# Shaping a nanobody against PrtN

The target is pyocin activator protein PrtN from Acinetobacter: MLTDLTTSDYLFLKYRSVHIKLEDVVKEYYPNLNKENMLTRARQQRFPFTCFRIDESQKGAFFVNLHELAEVIDDIYRIQYSIFQNKVQKAIKAS

The starting nanobody, numbered sequentially along its chain, is: QVQLQESGGGLVQPGGSLRLSCAASGTGSIVYSPGWYRQAPGKERELVASIFSSGYTNYAESVEGRFTISRDNVKNTLYLQMNSLKPEDTAMYYCRDRLGGSWGQGTQVTVSS

All structures and binding outcomes here are predicted rather than measured.

## The binding loops and the target's helical face

The first variant puts arginine in place of Val31, tyrosine in place of Ser53 and arginine in place of Tyr56. Val31 touches target Ile79, Ser53 hydrogen-bonds to target Asp75 and touches Arg78, and Tyr56 rests against target Glu68 and Glu71. Basically, these edits push predicted binding downward. No reliable pose emerges, and no single edit can be blamed.

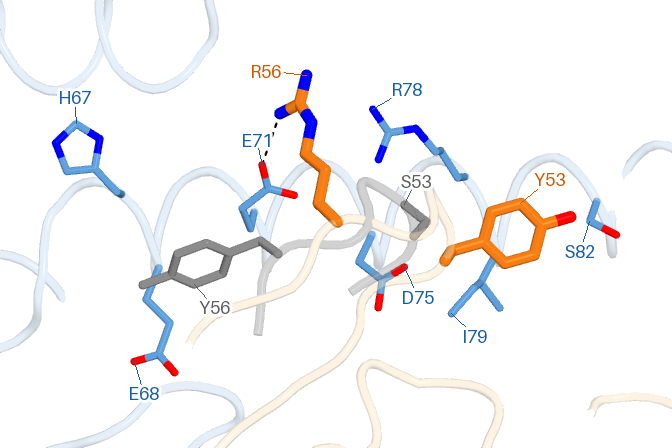
Tyrosine in place of Ser53 and arginine in place of Tyr56, with old side chains gray, new ones orange, and target residues including Glu68, Glu71 and Asp75 blue. Only one of the repeated predictions is pictured each time, with dashes for its possible hydrogen bonds; the discussion ignores those that don't recur across predictions.

Next comes leucine in place of Ser54, a hydrogen-bond partner of target Glu71. This variant is predicted to bind far worse. Its placement is uncertain, but leucine lacks a hydroxyl and probably suits the carboxylate poorly.

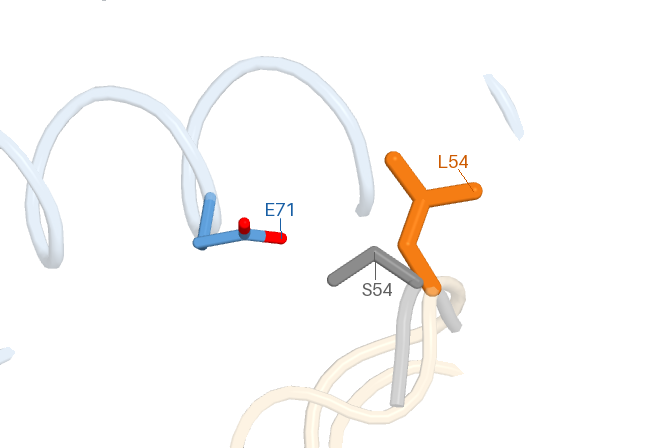
Leucine in place of Ser54, overlaid on the earlier pose beside target Glu71.

In CDR3, arginine goes in place of Leu99, which contacts target Pro48, Ile76 and Ile79. Should this edit be adopted, the target is expected to be held more weakly. The complex is unresolved; a charge likely fits badly in this nonpolar patch.

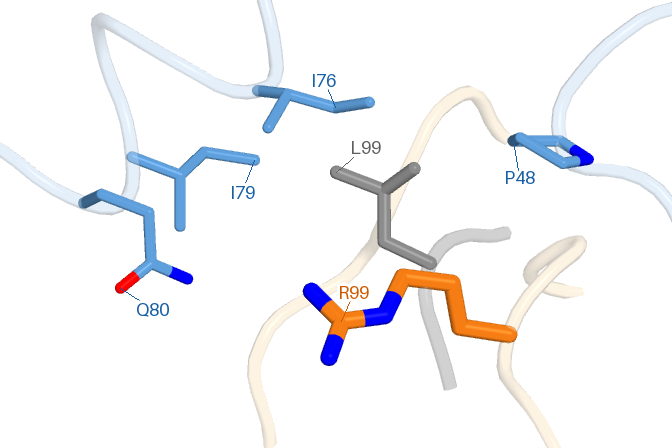
Arginine in place of Leu99, near target Pro48, Ile76 and Ile79.

Another variant has leucine in place of Val31, beside target Ile79, and methionine in place of Phe52, which covers target Glu68, Glu71, Val72 and Asp75. Looking at this pair, the computed verdict is unfavorable. With no dependable pose, loss of the ring's broad contact is only a possible reason.

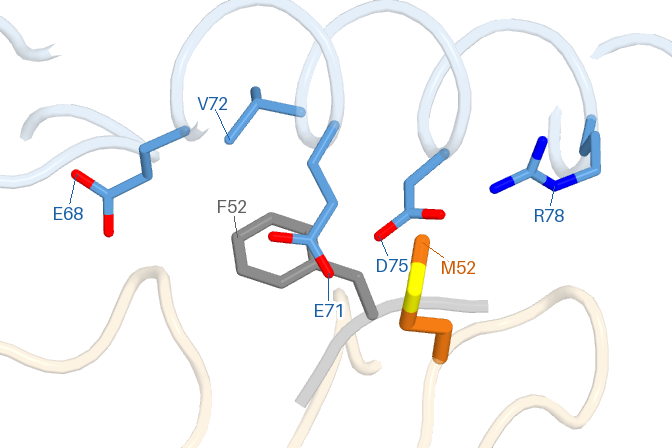
Methionine in place of Phe52, near target Glu68, Glu71, Val72 and Asp75.

Lysine in place of Phe52 offers a positive charge to that same, largely acidic patch. Set against the best design so far, still the starting one, this variant is a far weaker predicted binder. It finds no convincing position, suggesting that opposite charge cannot substitute for nonpolar packing here.

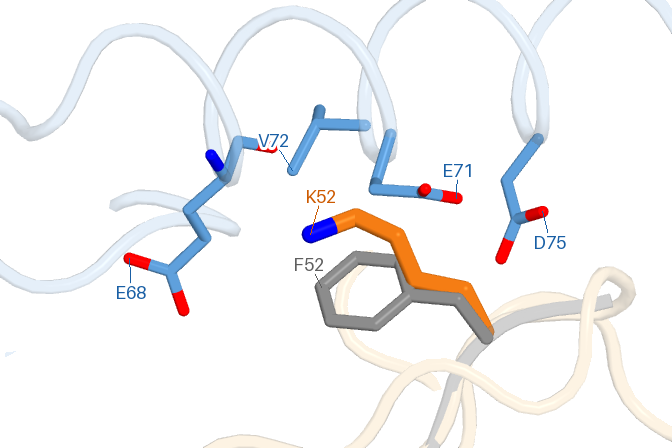
Lysine in place of Phe52, overlaid on the earlier pose near target Glu68, Glu71, Val72 and Asp75.

## Around target Glu71 and Asp75

Now lysine goes in place of Ile30, asparagine in place of Ser53 and arginine in place of Gly100. Of the old residues, only Ser53 has steady partners, target Asp75 and Arg78. With these edits in place, predicted binding rises, and all three are carried forward. Asn53 keeps the hydrogen bonds and adds packing against target Asp75, while Arg100 grazes target Ile79. Binder Arg96 also gains a bond to the backbone of target Gln45. Any of these may contribute.

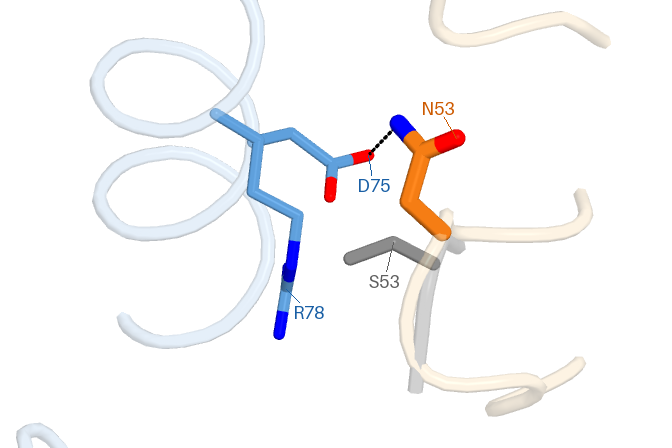
Asparagine in place of Ser53, beside target Asp75 and Arg78.

On this new background come leucine in place of Val31, now touching target Arg78, Ile79 and Ser82, and methionine in place of Phe52, whose partners are unchanged. Basically, the pair leaves predicted binding about where it was, and is not kept. The nanobody shifts: Leu31 has no steady contact, Met52 reaches only target Glu68 and Glu71, and binder Tyr32 meets target Asp75 and Ile79. Such new packing may offset the hydrogen bonds to Asp75 lost by binder Ser33 and Asn53.

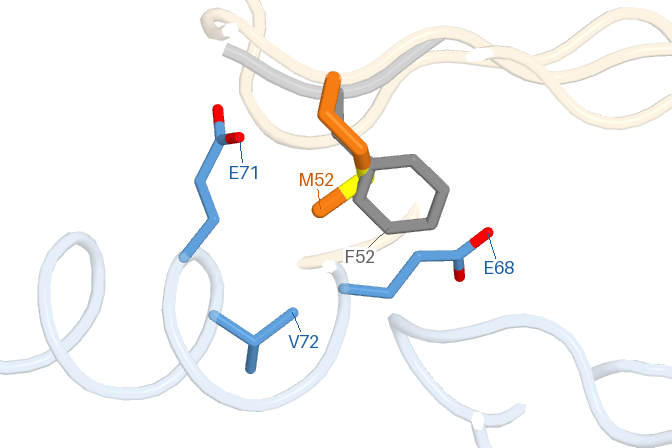
Methionine in place of Phe52 near target Glu68, Glu71 and Val72, with the old binder overlaid on the new pose.

The next variant has isoleucine in place of Gly28, which lacks steady contacts, methionine in place of Phe52 on the acidic patch, and serine in place of Asn53, a partner of target Asp75 and Arg78. It is predicted to bind better and becomes the best design so far. In a shifted pose, Ile28 brushes target Ile79, Met52 lies against target His67, Glu68 and Glu71, and Ser53 bonds to Glu71. Binder Tyr32 settles onto target Asp75 and Ile79, and binder Ser33 trades Asp75 for the backbone of target Pro48. Methionine has now accompanied a loss, a tie and a gain, so its value may depend on the other residues.

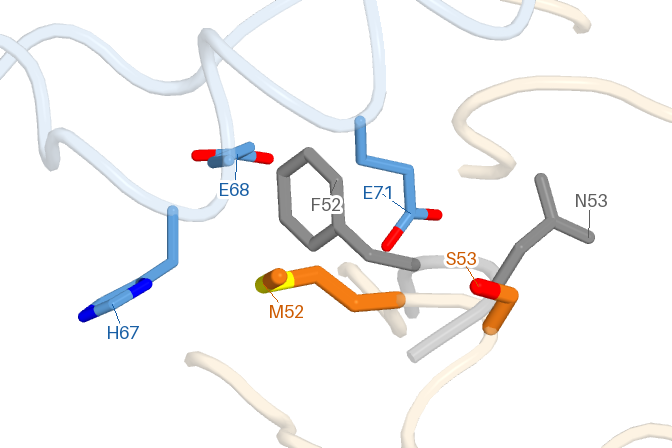
Methionine in place of Phe52 and serine in place of Asn53 near target His67, Glu68 and Glu71, with the old binder overlaid on the new pose.

## CDR1 and its CDR2 neighbors

Alanine goes in place of Pro34, which makes no steady target contact. Should this edit be adopted, the target is expected to be held more tightly, and it is kept. Ala34 has no steady partner either, but binder Ile28 gains target Ser82, Tyr32 gains target Arg78, and Ser53 bonds to target Asp75, although binder Arg98 loses target Thr50 and Glu68. Removing proline's backbone constraint may let the loop settle better.

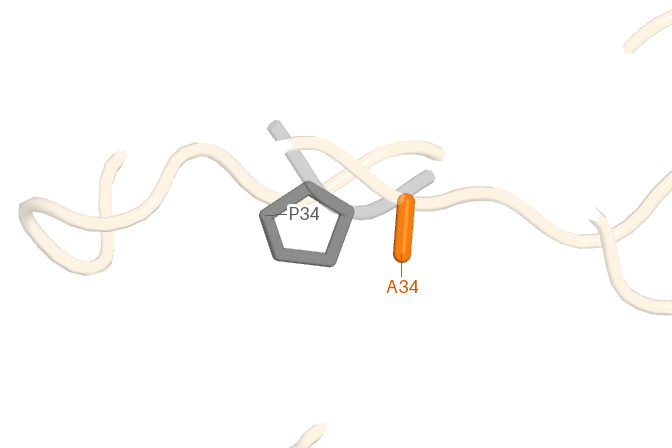
Alanine in place of Pro34, with no target residue close enough to draw.

Next are arginine in place of Ile28, which touches target Ser82 and Ile83, and threonine in place of Ser54, bonded to target Glu71. Looking at these edits, the computed verdict is strongly unfavorable. Arg28 exchanges target Ile83 for Asn86, Thr54 retains the Glu71 bonds, and binder Glu44 loses its salt bridge to target Arg43. Lost nonpolar contact or threonine's extra methyl could be responsible.

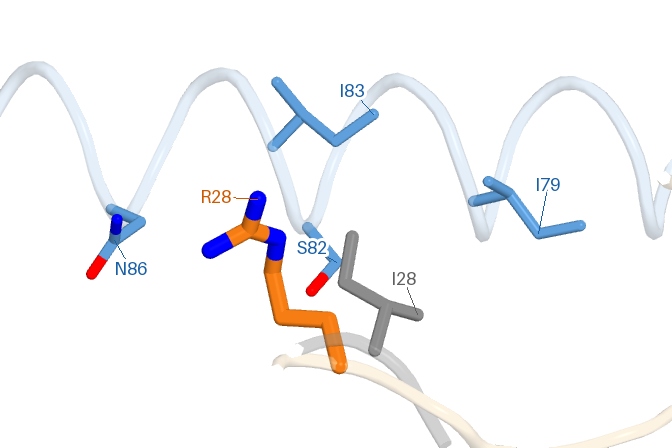
Arginine in place of Ile28, near target Ser82, Ile83 and Asn86.

Another variant combines arginine in place of Tyr32, phenylalanine in place of Ser54 and lysine in place of Arg100. Tyr32 spans target Asp75, Arg78 and Ile79, Ser54 bonds to target Glu71, and Arg100 touches target Ile79. Set against the best design so far, it is a much weaker predicted binder. No trustworthy pose results, though losing serine's hydroxyl plausibly hurts, as with leucine earlier.

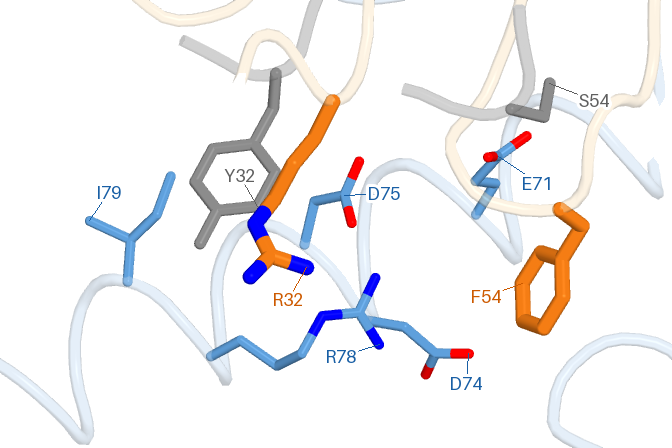
Arginine in place of Tyr32 and phenylalanine in place of Ser54, near target Glu71, Asp75, Arg78 and Ile79.

Now proline goes in place of Val31, currently without steady contacts, and phenylalanine in place of Met52, which touches target Glu68 and Glu71. With both in place, modelled binding falls sharply. Phe52 regains target Val72, but binder Ser33 and Asn58 lose their bonds to target Pro48 and Thr50, respectively. Proline may distort CDR1, or the rigid aromatic ring may no longer suit the shifted pose.

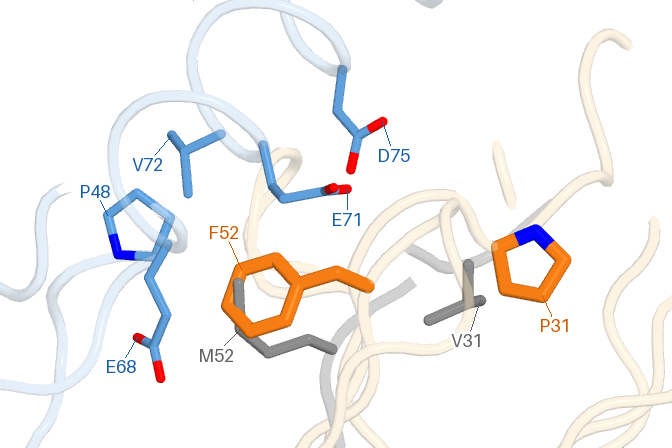
Phenylalanine in place of Met52 and proline in place of Val31, with target Pro48, Glu68, Glu71 and Val72.

## The target loop from Gln45 to Thr50

Lysine in place of Tyr32, which spans the helix, comes with lysine in place of Arg96 and glutamine in place of Arg98. Both arginines bond to the target's backbone, the first at Arg46 and the second at Gln45 and Phe47. Basically, the trio pushes predicted binding steeply downward. The pose is uncertain, but neither replacement offers arginine's broad array of hydrogen-bond donors, and the tyrosine ring may also be missed.

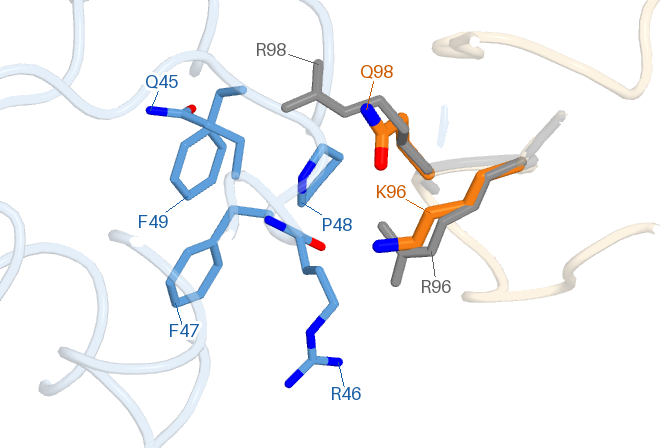
Glutamine in place of Arg98 and lysine in place of Arg96, overlaid on the earlier pose along target Gln45 to Phe49.

Next come leucine in place of Tyr32, glycine in place of Ser33 and proline in place of Leu99. Tyr32 lies on the helix, Ser33 bonds to target Pro48, and Leu99 contacts target Pro48, Val72, Asp75 and Ile79. This variant is predicted to bind far worse. No clear arrangement emerges; smaller side chains and altered backbone flexibility could both contribute.

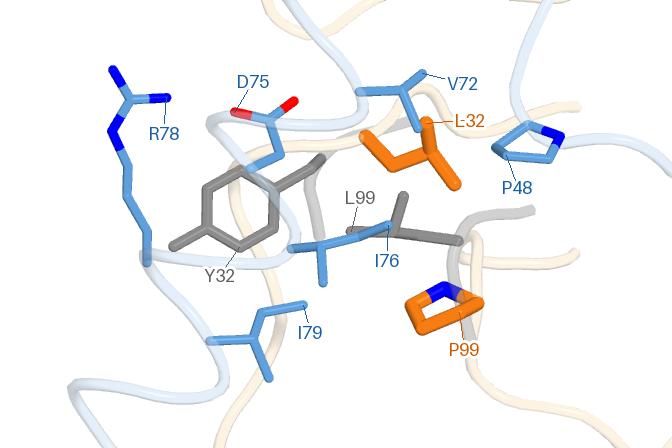
Proline in place of Leu99 and leucine in place of Tyr32, overlaid on the earlier pose near target Pro48, Val72, Asp75 and Ile79.

Proline in place of Leu99, on that same patch, is then paired with arginine in place of Asn58, which bonds to target Thr50. Should these be adopted, the target is expected to be held much more weakly. The nanobody shifts, Arg58 only skims Thr50, and Pro99 loses target Pro48 and Val72. Binder Ser33 and Tyr37 also lose their bonds to the target loop, suggesting that its anchoring matters.

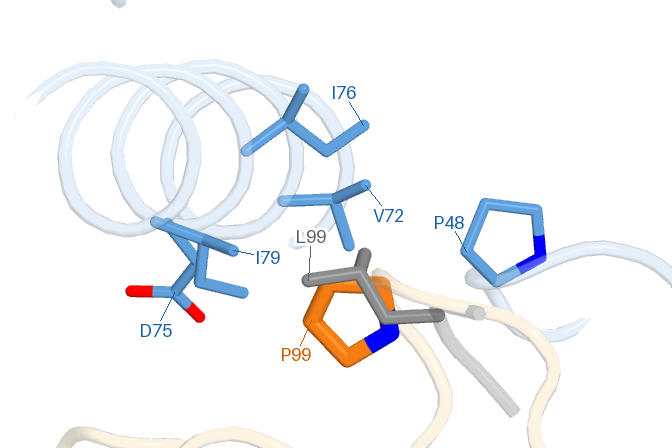
Proline in place of Leu99, near target Pro48, Val72, Asp75 and Ile79.

## The acidic side of the helix

Leucine goes in place of Val31, which has no steady partner, and serine in place of Tyr56, which touches target Glu68. Looking at this pair, the computed verdict is favorable, and both are kept. Neither new residue contacts the target steadily, so the contacts do not explain the gain.

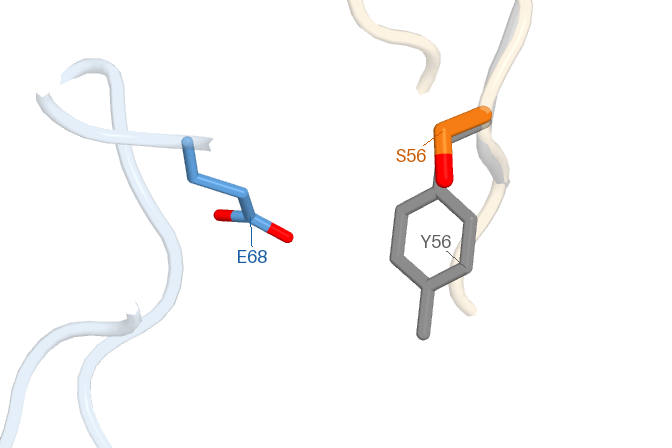
Serine in place of Tyr56, near target Glu68.

Another variant has arginine in place of Tyr32, aspartate in place of Ser54 and tyrosine in place of Arg96. On the target, the old residues engage the Asp75, Arg78 and Ile79 patch, Glu71, and Arg46, respectively. Set against the best design so far, it is a far weaker predicted binder. Arg32 forms a salt bridge with target Asp75 but approaches the like-charged Arg78, while Tyr96 keeps the bond to target Arg46. Asp54 loses target Glu71, probably through repulsion, and binder Met52 leaves both glutamates.

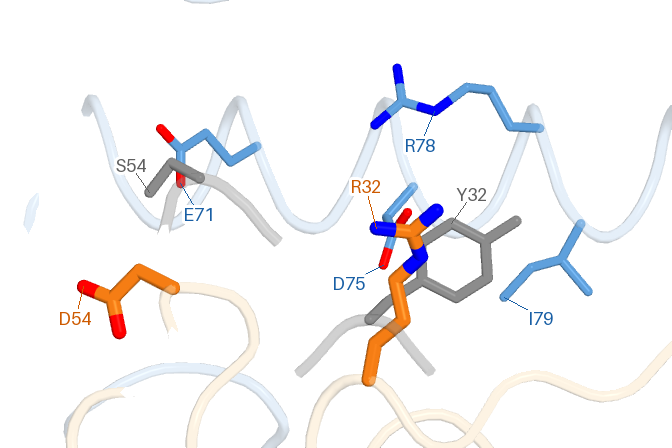
Arginine in place of Tyr32 and aspartate in place of Ser54, near target Glu71, Asp75, Arg78 and Ile79.

## The whole interface

The overall best design carries Ile28, Lys30, Leu31, Ala34, Met52, Ser56 and Arg100. It has a confidently modelled interface and is predicted to bind far better than the start.

Its sequence is: QVQLQESGGGLVQPGGSLRLSCAASGTISKLYSAGWYRQAPGKERELVASIMSSGSTNYAESVEGRFTISRDNVKNTLYLQMNSLKPEDTAMYYCRDRLRGSWGQGTQVTVSS

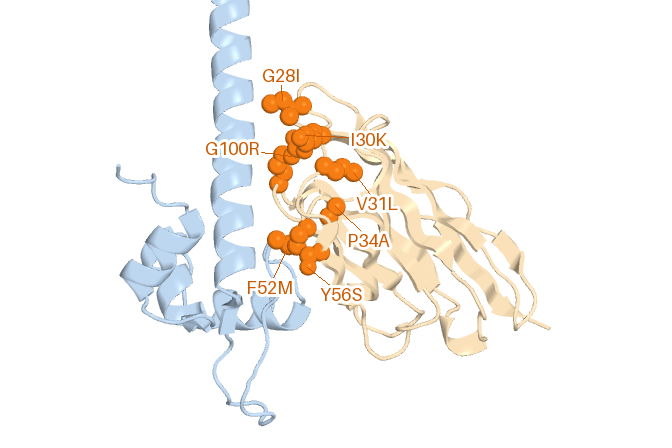
The final complex, with the target pale blue, the binder pale orange and side chains that differ from the start as orange spheres.

Along the target helix, the predictions favor nonpolar or aromatic binder side chains: Ile28 by target Ile83, Tyr32 over target Asp75, Arg78 and Ile79, Met52 against the glutamates, and Leu99 bridging the helix and target Pro48. They favor small hydrogen-bond donors at binder positions 53 and 54, facing target Asp75 and Glu71. At the target loop, they favor hydrogen bonds from binder Ser33, Tyr37, Asn58, Arg96 and Arg98, mostly to backbone atoms.

Single edits argue against lysine at binder position 52, leucine at 54 and arginine at 99, and for alanine over proline at 34. Combined edits suggest, less directly, keeping Tyr32 and Ser54 and avoiding proline at 31 and 99. Acidic as this helix is, the predictions favor packing and well-placed hydrogen bonds over simply adding positive charge.